Residue replacements in a nanobody designed against a DinB superfamily protein

The target was a DinB superfamily protein from Actinomycetes: MLPAMSEASPQPSPSADSTEAQSLLSVLERNRRTFAWKTSGLDEQGLRATTAASAMTLGGLVKHVALVEADWLAVKLAGQEYGAPWDTVDFDADPDWEWRTGALDSPEDVYALWRAAVERSRELVAAVIRERGLDGPASFTWPDGRTPTVRAMLLDMVEEYARHTGHADILREAVDGRVGEGAPPDFTI

The starting nanobody, numbered sequentially along its chain, was: AVQLQASGGGFVQPGGSLRLSCAASGFTVSQYNMGWFRQAPGKEREFVSAISRIRGTRYYADSVKGRFTISRDNSKNTVYLQMNSLRAEDTATYYCAASKTYGIFTPEDVKYWGQGTQVTVSS

Predicted starting complex, target first:
């Protein structure tokens, strides 16, 4: 995917951080792009590789972040249903389902799942921001009665990606020596 | 047809214990957010506890934390609420609830309700 969004960067002042919403979405998309660069283009062996310190794999990371995209943004923020494949999973029987199967599924299926989750989230987040604003409420409310803002949900997603991209940095370097903090300009998801 | 059958209510003295059961038919409890709400006379129905479909995370209202434990037995398609150290303010009709979407923390989240079971805590 090219970096252009469906609502391509507006023509207002581009002084790098023109609106808070534009800044948050820009950072989130940069994180998605970097994460994709660190995890993409691998065969089964690359997606299954681990370090001595952890059972974490790049395939598990991709599927985990896809699950978080669906759970945090599509469902909790935007009020949608989970949909397949999430609907069919028995997490009581397999609490680490996405981590386990992400290390077993074909690379094509793992990457496709993540891309679909991101595409869905982009559309829903854009609509939520347009309709509710950053100070507006998420669709869900915590047991203590607290409803997080759209802003808080997006910041949590940025944190999710940043943390897991750091994990991906280490795993990727061990697989094929890829290093660096940003995807090349010509990289597409 | 979807049904939630709550049972296990009764009369108990303060400090006592009860275990509520919610047997489901027409769907699999592991595929839903499952929870318990309660309603005292003249009050609104309030959240008590939930177990999420994603990762089975357990949630509790502040008023019951440390005293109540929710669990799910998928082989019996049943959700339980173990209620210990019961207090007079726990007196209410307890309702089992299910939701397939974003949560199960407010009545508006709930897709299916059980009929309720009465819990009375009195000296």
């Amino acid at each position: 995917m090219l970096p252009a969004m469906s609502e391509a960067s507006p023509q207002p002042s581009p002084s790098a951080d023109s609106t808070e919403a534009q800044s948050l979405l820009s950072v989130l998309e940069r994180n998605r792009r970097t994460f994709a660069w660190k995890t993409s283009g691998l065969d089964e062996q690359g997606l299954r590789a681990t370090t001595a310190a952890s059972a974490m794999t790049l395939g598990g990371l991709v599927k985990h972040v896809a699950l978080v995209e669906a759970d945090w943004l599509a469902v909790k923020l935007a009020g949608q249903e989970y949909g397949a494949p999430w609907d069919t999973v028995d997490f009581d029987a397999d609490p680490d389902w996405e981590w386990r199967t992400g290390a077993l599924d074909s690379p094509e299926d793992v990457y496709a799942l993540w891309r679909a989750a991101v595409e869905r989230s982009r559309e829903l987040v854009a609509a939520v921001i347009r309709e509710r604003g950053l100070d507006g409420p998420a669709s869900f409310t915590w047991p203590d009665g607290r409803t997080p803002t759209v802003r808080a949900m997006l910041l949590d997603m940025v944190e999710e990606y940043a943390r897991h991209t750091g994990h991906a940095d280490i795993l990727r370097e061990a697989v094929d020596g890829r290093v660096g903090e940003g995807a090349p300009p010509d990289f597409t998801i | 047809a979807v049904q939630l059958q709550a049972s296990g209510g009764g009369f108990v003295q303060p400090g006592g214990s009860l275990r509520l059961s919610c047997a489901a038919s027409g769907f699999t409890v592991s595929q839903y957010n499952m929870g318990w709400f309660r309603q005292a006379p003249g009050k609104e129905r309030e959240f008590v506890s939930a177990i999420s479909r994603i990762r089975g995370t357990r949630y509790y209202a502040d008023s019951v934390k440390g005293r109540f434990t929710i669990s799910r037995d998928n082989s019996k398609n049943t959700v339980y609420l173990q209620m210990n150290s019961l207090r007079a303010e726990d007196t209410a009709t307890y309702y089992c609830a299910a939701s397939k979407t974003y949560g199960i923390f407010t009545p508006e989240d709930v897709k299916y309700w059980g009929q309720g079971t009465q819990v009375t805590v009195s000296s």

All structures and binding outcomes described here were computed, not measured.

The first variant carried R53K in the binder's CDR2, where R53 had rested against target Y82 and formed a salt bridge with target D87. Following this replacement, the binder was predicted to bind more tightly. K53 stayed against D87 and hydrogen-bonded to the backbone of target W86, while binder I54 lost its contact with target L67. The compact amino group of lysine may have suited this backbone site better than the broad guanidinium of arginine. The R53K variant became the parent sequence.

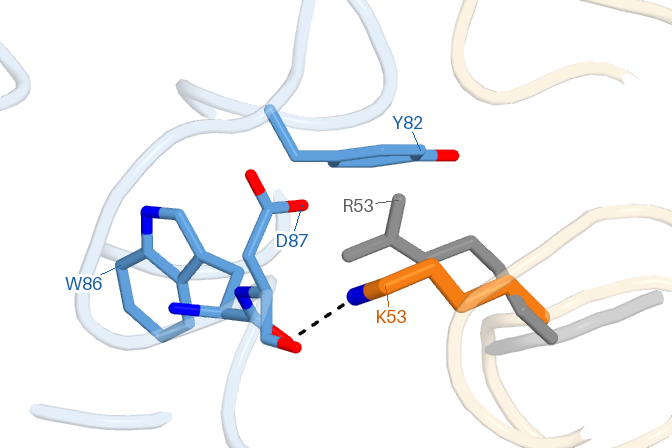
R53K is shown with target Y82, W86 and D87, with the old side chain in gray, the new one in orange and target residues in blue. These views use one predicted model apiece and draw its polar contacts as dashes; only those that persist from model to model count as bonds in the text.

Q31N/I104V/D109R combined one CDR1 replacement with two in CDR3. Binder Q31 had contacted target T88 and hydrogen-bonded to the V89 backbone, whereas I104 and D109 had no steady partners. If these replacements were made, the prediction indicated, binding would be severely compromised. The variant could not be placed reliably on the target, so the responsible replacement was not identifiable.

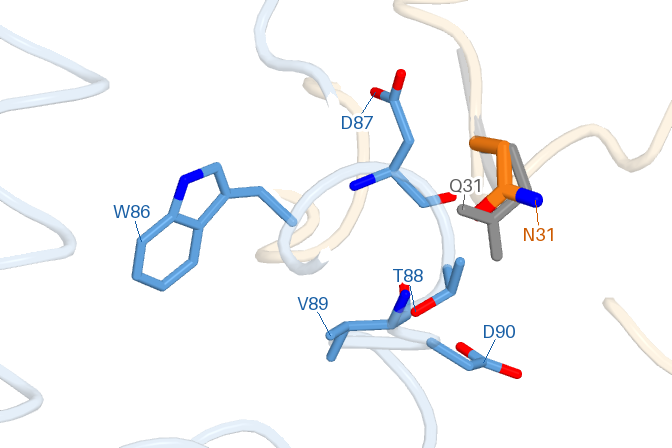
Q31N is shown near target T88 and V89, with the variant laid onto the parent's pose.

T101V/Y102F/F105R altered three CDR3 contacts. Binder T101 had lain against target E81, Y102 against V75, G79, S139 and F140, and F105 against P143. Together, the replacements made the modelled binder bind far worse, and its orientation was uncertain. Putting a charge in place of the ring beside a proline was a plausible cost, although two hydroxyl groups were also removed.

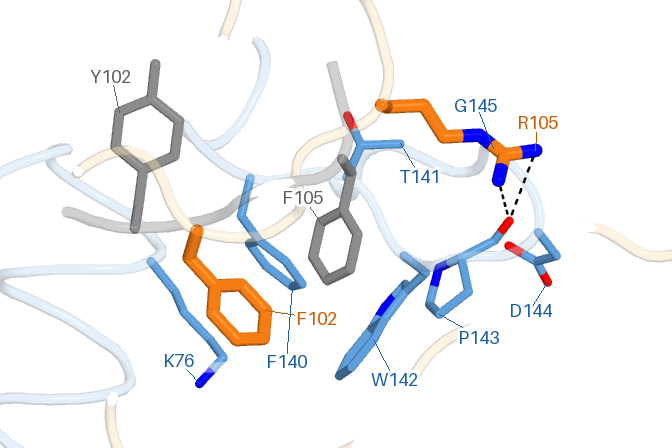
Y102F and F105R are shown with target K76 and the segment from F140 to G145.

In G56N/K100R/Y102H, binder G56 of CDR2 had only grazed target D92. In CDR3, K100 had formed a salt bridge with target D87, and Y102 had met target V75, G79, S139 and F140. Predicted binding moved sharply downward, and no dependable complex emerged. Arginine preserved the charge at position 100, but its different shape, the loss of glycine's flexibility or the smaller, more polar ring at 102 could each have contributed.

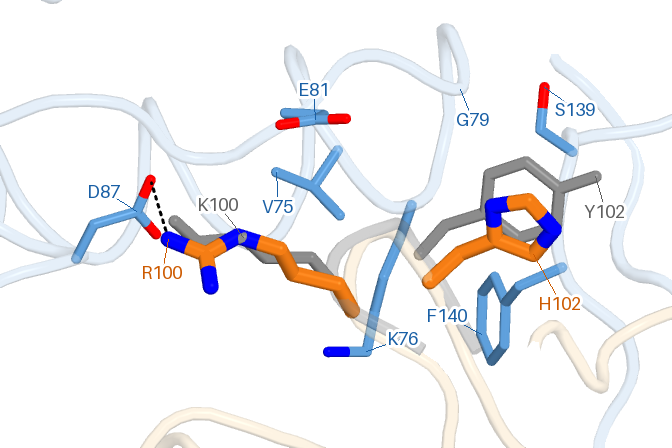
Y102H and K100R are shown with target V75, G79, D87, S139 and F140.

S30H/G56Y/T101M enlarged one small residue in each CDR. Binder S30 and G56 had been at the edge of contact with target D90 and D92, respectively, and T101 had touched target E81. In terms of binding, the variant was predicted to be greatly impaired. Crowding was a possible cause, but the modelled arrangement was too uncertain to show it.

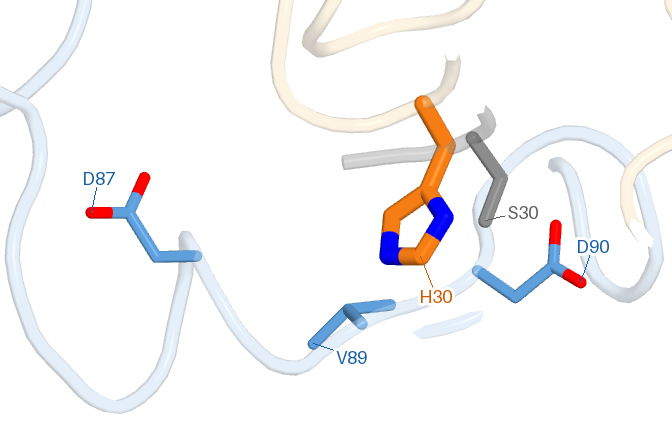
S30H is shown with target D87, V89 and D90.

S30Y/R55E/Y59R included a charge reversal in CDR2. Binder R55 had formed a salt bridge with target E98 and a hydrogen bond to the P95 backbone, Y59 had leaned on target W142 and P143, and S30 had brushed target D90. The combination greatly reduced predicted affinity and left no well-defined binding mode. Glutamate may have been repelled by the acidic surface around E98, although the other replacements could also have been costly.

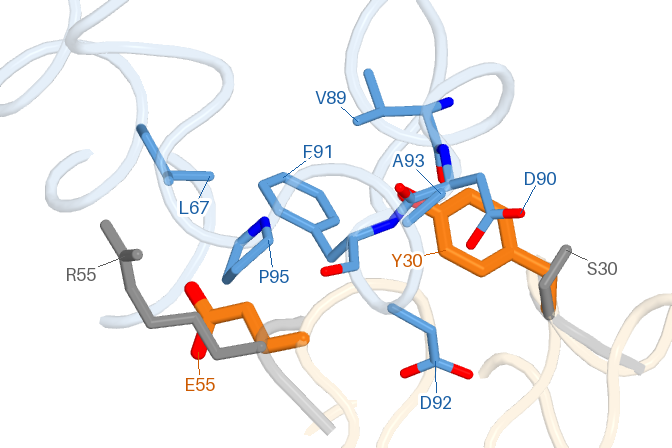
R55E and S30Y are shown near target D90, F91, D92 and P95, with the variant laid onto the parent's pose.

Q31N was then made alone, shortening the binder side chain that had reached target T88 and the V89 backbone. Following this replacement, the binder was expected to bind less tightly. N31 lost both contacts and only skimmed target D87, although binder I54 regained target L67. Asparagine has the same amide as glutamine but one methylene fewer, and it was probably too short to make a hydrogen bond that was useful in this parent sequence.

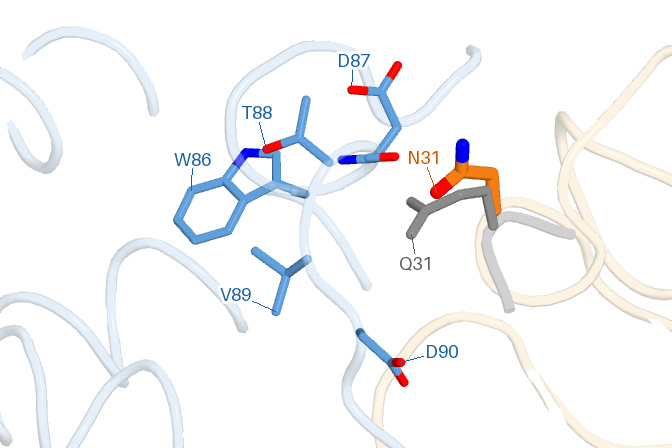
Q31N is shown with target D87, T88 and V89.

D109R was also examined alone, reversing the charge of a CDR3 residue with no lasting target contact. If it were made, binding would probably be compromised, according to the prediction. R109 gained a hydrogen bond to the backbone of target S139, while binder Y102 exchanged target G79 and S139 for K76. An added hydrogen bond thus did not guarantee a gain, and the contacts did not clearly explain the decline.

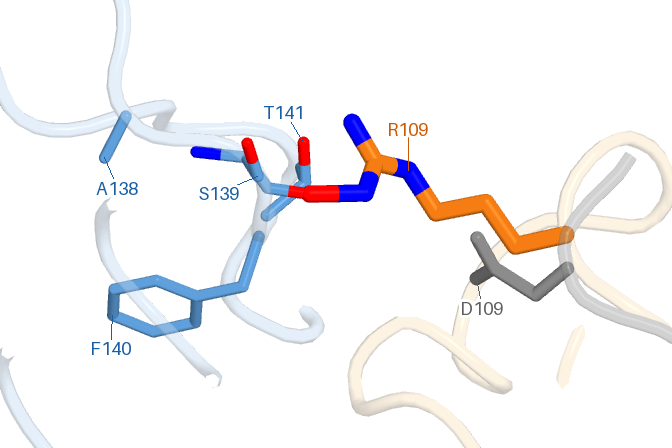
D109R is shown with target A138, S139, F140 and T141.

G56N/T101E/F105Y added polar groups where binder G56 had approached target D92, T101 had contacted target E81 and F105 had rested on target P143. These replacements made the binder a far worse predicted partner, with no trustworthy placement. A glutamate next to E81 could have caused repulsion, but its effect was not separated from the others.

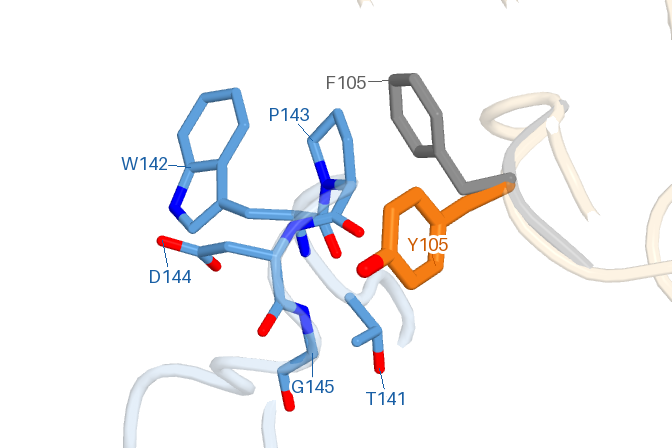
F105Y is shown near target T141, W142 and P143, with the variant laid onto the parent's pose.

R55W/G103N/D109R replaced the CDR2 arginine that had bonded to target E98 and the P95 backbone, along with two CDR3 residues that lacked steady contacts. The direction of predicted binding was strongly upward. W55 lay against target L67, F91 and E98 and hydrogen-bonded to E98. N103 lightly touched target S139 and F140, and R109 again bonded to the S139 backbone. Binder K53, I54 and K100 gained contacts with target Y82, L67 and E81, respectively, while Y102 lost target V75, G79 and S139.

Tryptophan plausibly suited this mixed surface because its indole can cover nonpolar side chains while donating a hydrogen bond. The gain could be assigned only to the combination, however, which included a replacement that had been unfavorable alone. All three were carried forward with R53K as the new parent sequence.

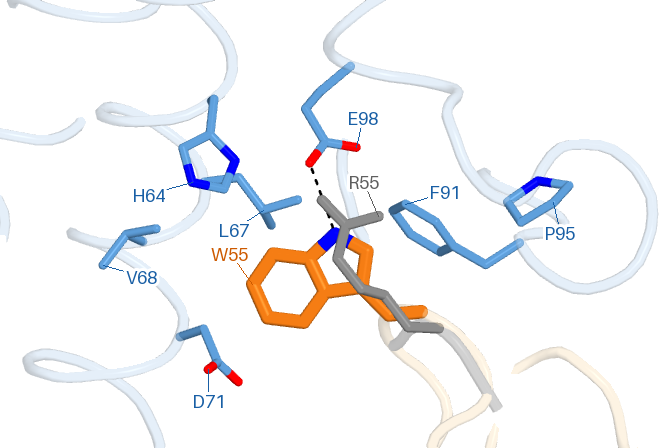
R55W is shown with target L67, F91, P95 and E98.

F105L changed only the CDR3 ring that had contacted target W142 and P143 in this parent sequence. Binding-wise, the variant was predicted to be severely impaired, and its position on the target was unresolved. Because leucine is also nonpolar, hydrophobicity alone appeared insufficient. A flat aromatic face probably fitted the tryptophan and proline better than a branched chain did.

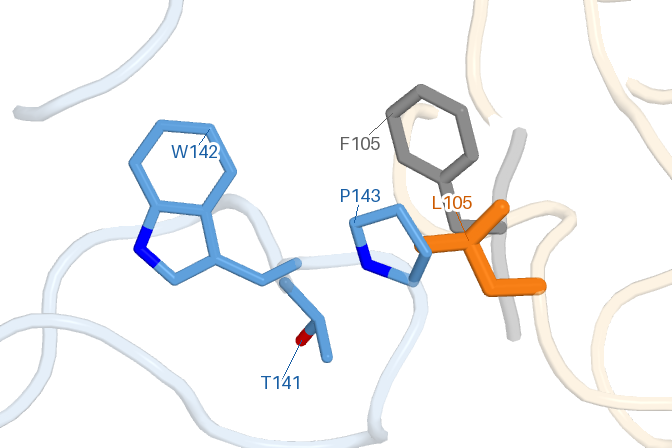
F105L is shown with target T141, W142 and P143.

W55S removed the binder indole that had spanned target L67, F91 and E98. This replacement sharply lowered computed affinity, and no reliable complex was obtained. Serine can donate a hydrogen bond but was presumably too small to cover the patch. The result supported an important role for W55 in this parent sequence.

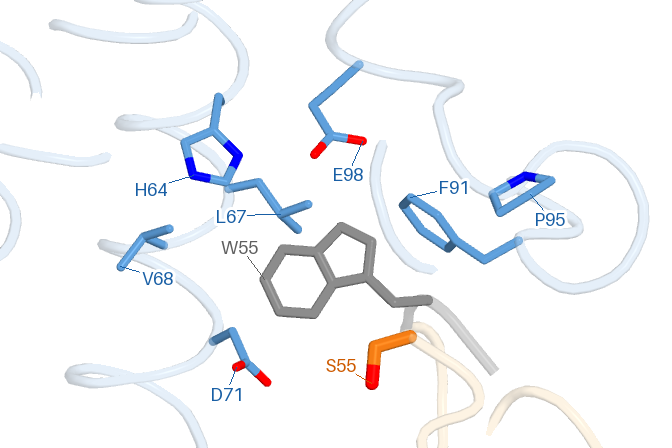
W55S is shown with target L67, F91 and E98.

In K53Y/T101Y/F105H, binder K53 had contacted target Y82 and D87 and bonded to the W86 and V89 backbones. T101 had sat loosely by target G79, Q80 and E81, and F105 against target W142 and P143. Following these replacements, the binder was predicted to bind far less tightly, in a shifted position. Y53 kept both backbone bonds and reached target F91, Y101 lay against Q80 and E81, and binder W55 gained a hydrogen bond to target D71. However, H105 made no steady contact, and binder F47, I54 and W55 lost target P143, L67 and F91, respectively. These nonpolar losses may have outweighed the additions.

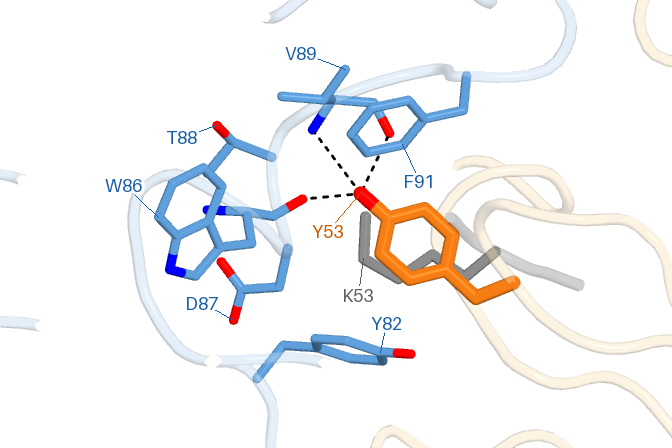
K53Y is shown with target Y82, W86, D87, V89 and F91.

K100W/F105Y/T106Y added bulk to CDR3, where K100 had met target E81, F105 target W142 and P143, and T106 target T141. If these replacements were made, binding would be expected to suffer greatly. The modelled orientation was too doubtful to assign contacts. As in the earlier variant containing F105Y, the effect of the added hydroxyl could not be distinguished from that of the accompanying replacements.

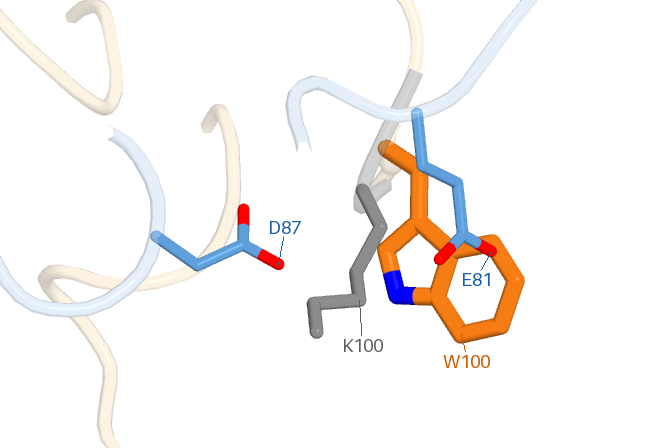
K100W is shown near target E81 and D87, with the variant laid onto the parent's pose.

Q31N was repeated in the current parent sequence, in which binder Q31 still contacted target T88 and bonded to the V89 backbone. The replacement made little difference to predicted binding and was not retained. N31 lost the hydrogen bond and made only glancing contact with target D87 and V89. The interface acquired with R55W/G103N/D109R may have depended less on CDR1, which would explain why the same replacement had been costly earlier.

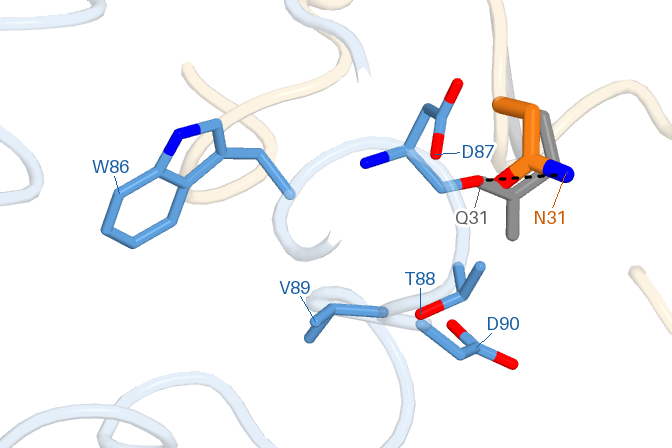
Q31N is shown with the target segment from W86 to D90.

Q31K/K53M/T106Y involved all three CDRs. Binder Q31 had engaged target T88 and V89, K53 had contacted target Y82 and D87 and the W86 and V89 backbones, and T106 had touched target T141. Predicted binding went steeply downward, and the binder shifted. K31 scarcely reached D87, and M53 retained only Y82. Y106 kept T141 and bonded to the target G145 backbone, and binder N103 bonded to the T141 backbone. Meanwhile, binder I54 lost target L67, and W55 and R109 lost their hydrogen bonds to target E98 and S139. Methionine's inability to replace lysine as a hydrogen-bond donor was a likely contributor, although it was not tested alone.

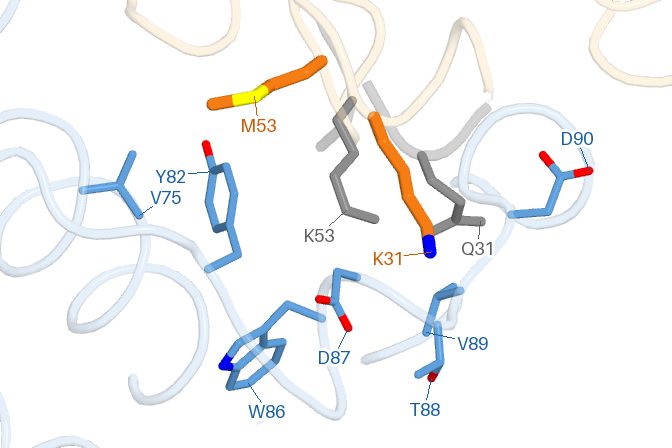
K53M and Q31K are shown with target Y82, W86, D87, T88 and V89.

K100L/N103Q/F105M was confined to CDR3, where K100 had rested against target E81, N103 had grazed target S139 and F140, and F105 had covered target W142 and P143. With respect to binding, the variant was predicted to be heavily impaired, and it had no settled placement. This agreed with the F105L result, since the aromatic ring was again removed, but the other replacements may have added to the loss.

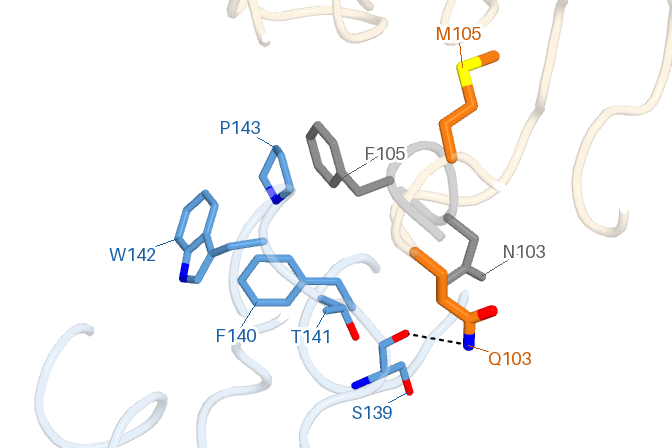
F105M and N103Q are shown with the target segment from S139 to P143.

In I54L/Y102W/R109W, binder I54 of CDR2 had sat among target L67, Y82 and F91. In CDR3, Y102 had contacted target K76 and F140, and R109 had bonded to the target S139 backbone. The replacements greatly compromised predicted affinity, and no credible arrangement was found. Altered branching at position 54 or the bulk of two tryptophans could have disturbed the fit.

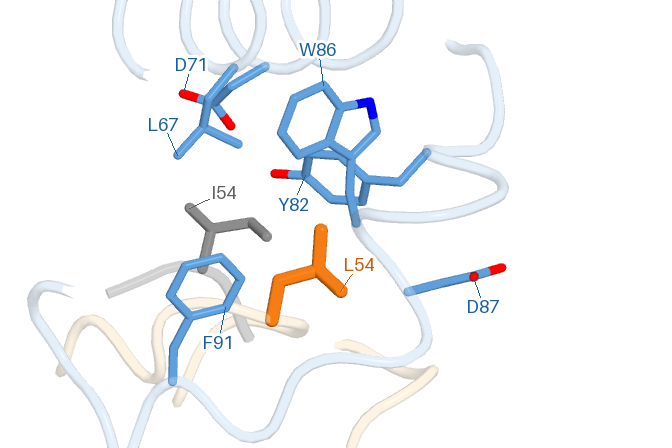
I54L is shown with target L67, Y82 and F91.

The best design overall was R53K/R55W/G103N/D109R, which was predicted to bind far better than the starting nanobody. Its interface was modelled with moderate confidence, and its sequence was: AVQLQASGGGFVQPGGSLRLSCAASGFTVSQYNMGWFRQAPGKEREFVSAISKIWGTRYYADSVKGRFTISRDNSKNTVYLQMNSLRAEDTATYYCAASKTYNIFTPERVKYWGQGTQVTVSS

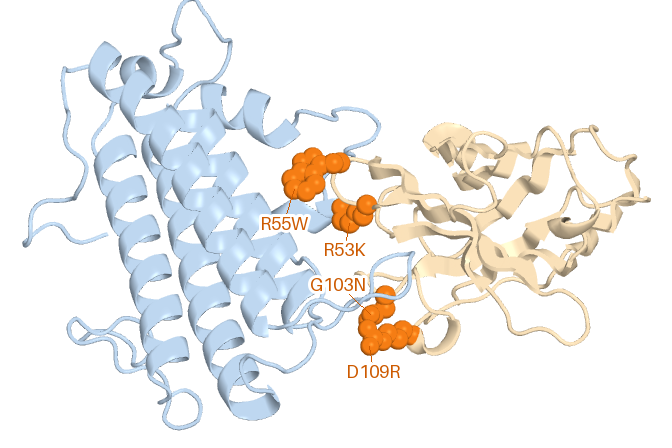
The whole final complex is shown with the target in pale blue, the binder in pale orange and the side chains that differ from the start as orange spheres.

Taken together, the predictions favored a binder that held two target regions through nonpolar contact supported by hydrogen bonds. In CDR2, they favored lysine at 53 for the target W86 and V89 backbones and tryptophan at 55 for target L67, F91 and E98, with I54 retained against target L67, Y82 and F91. In CDR3, they favored phenylalanine at 105 against target W142 and P143, a proline also contacted by binder F47 and Y59. Framework R72 and N74 supplied polar partners for target D92 but were never varied. The value of binder Q31 depended on the parent sequence, and N103 and R109 were favored only in combination with W55.

The clearest replacements to avoid, according to the predictions, were a small polar residue at 55 and an aliphatic one at 105. Combinations that put acidic residues near target E81 or E98, or bulky ones at binder positions 30, 56, 101 or 106, were also disfavored, although those effects were not isolated.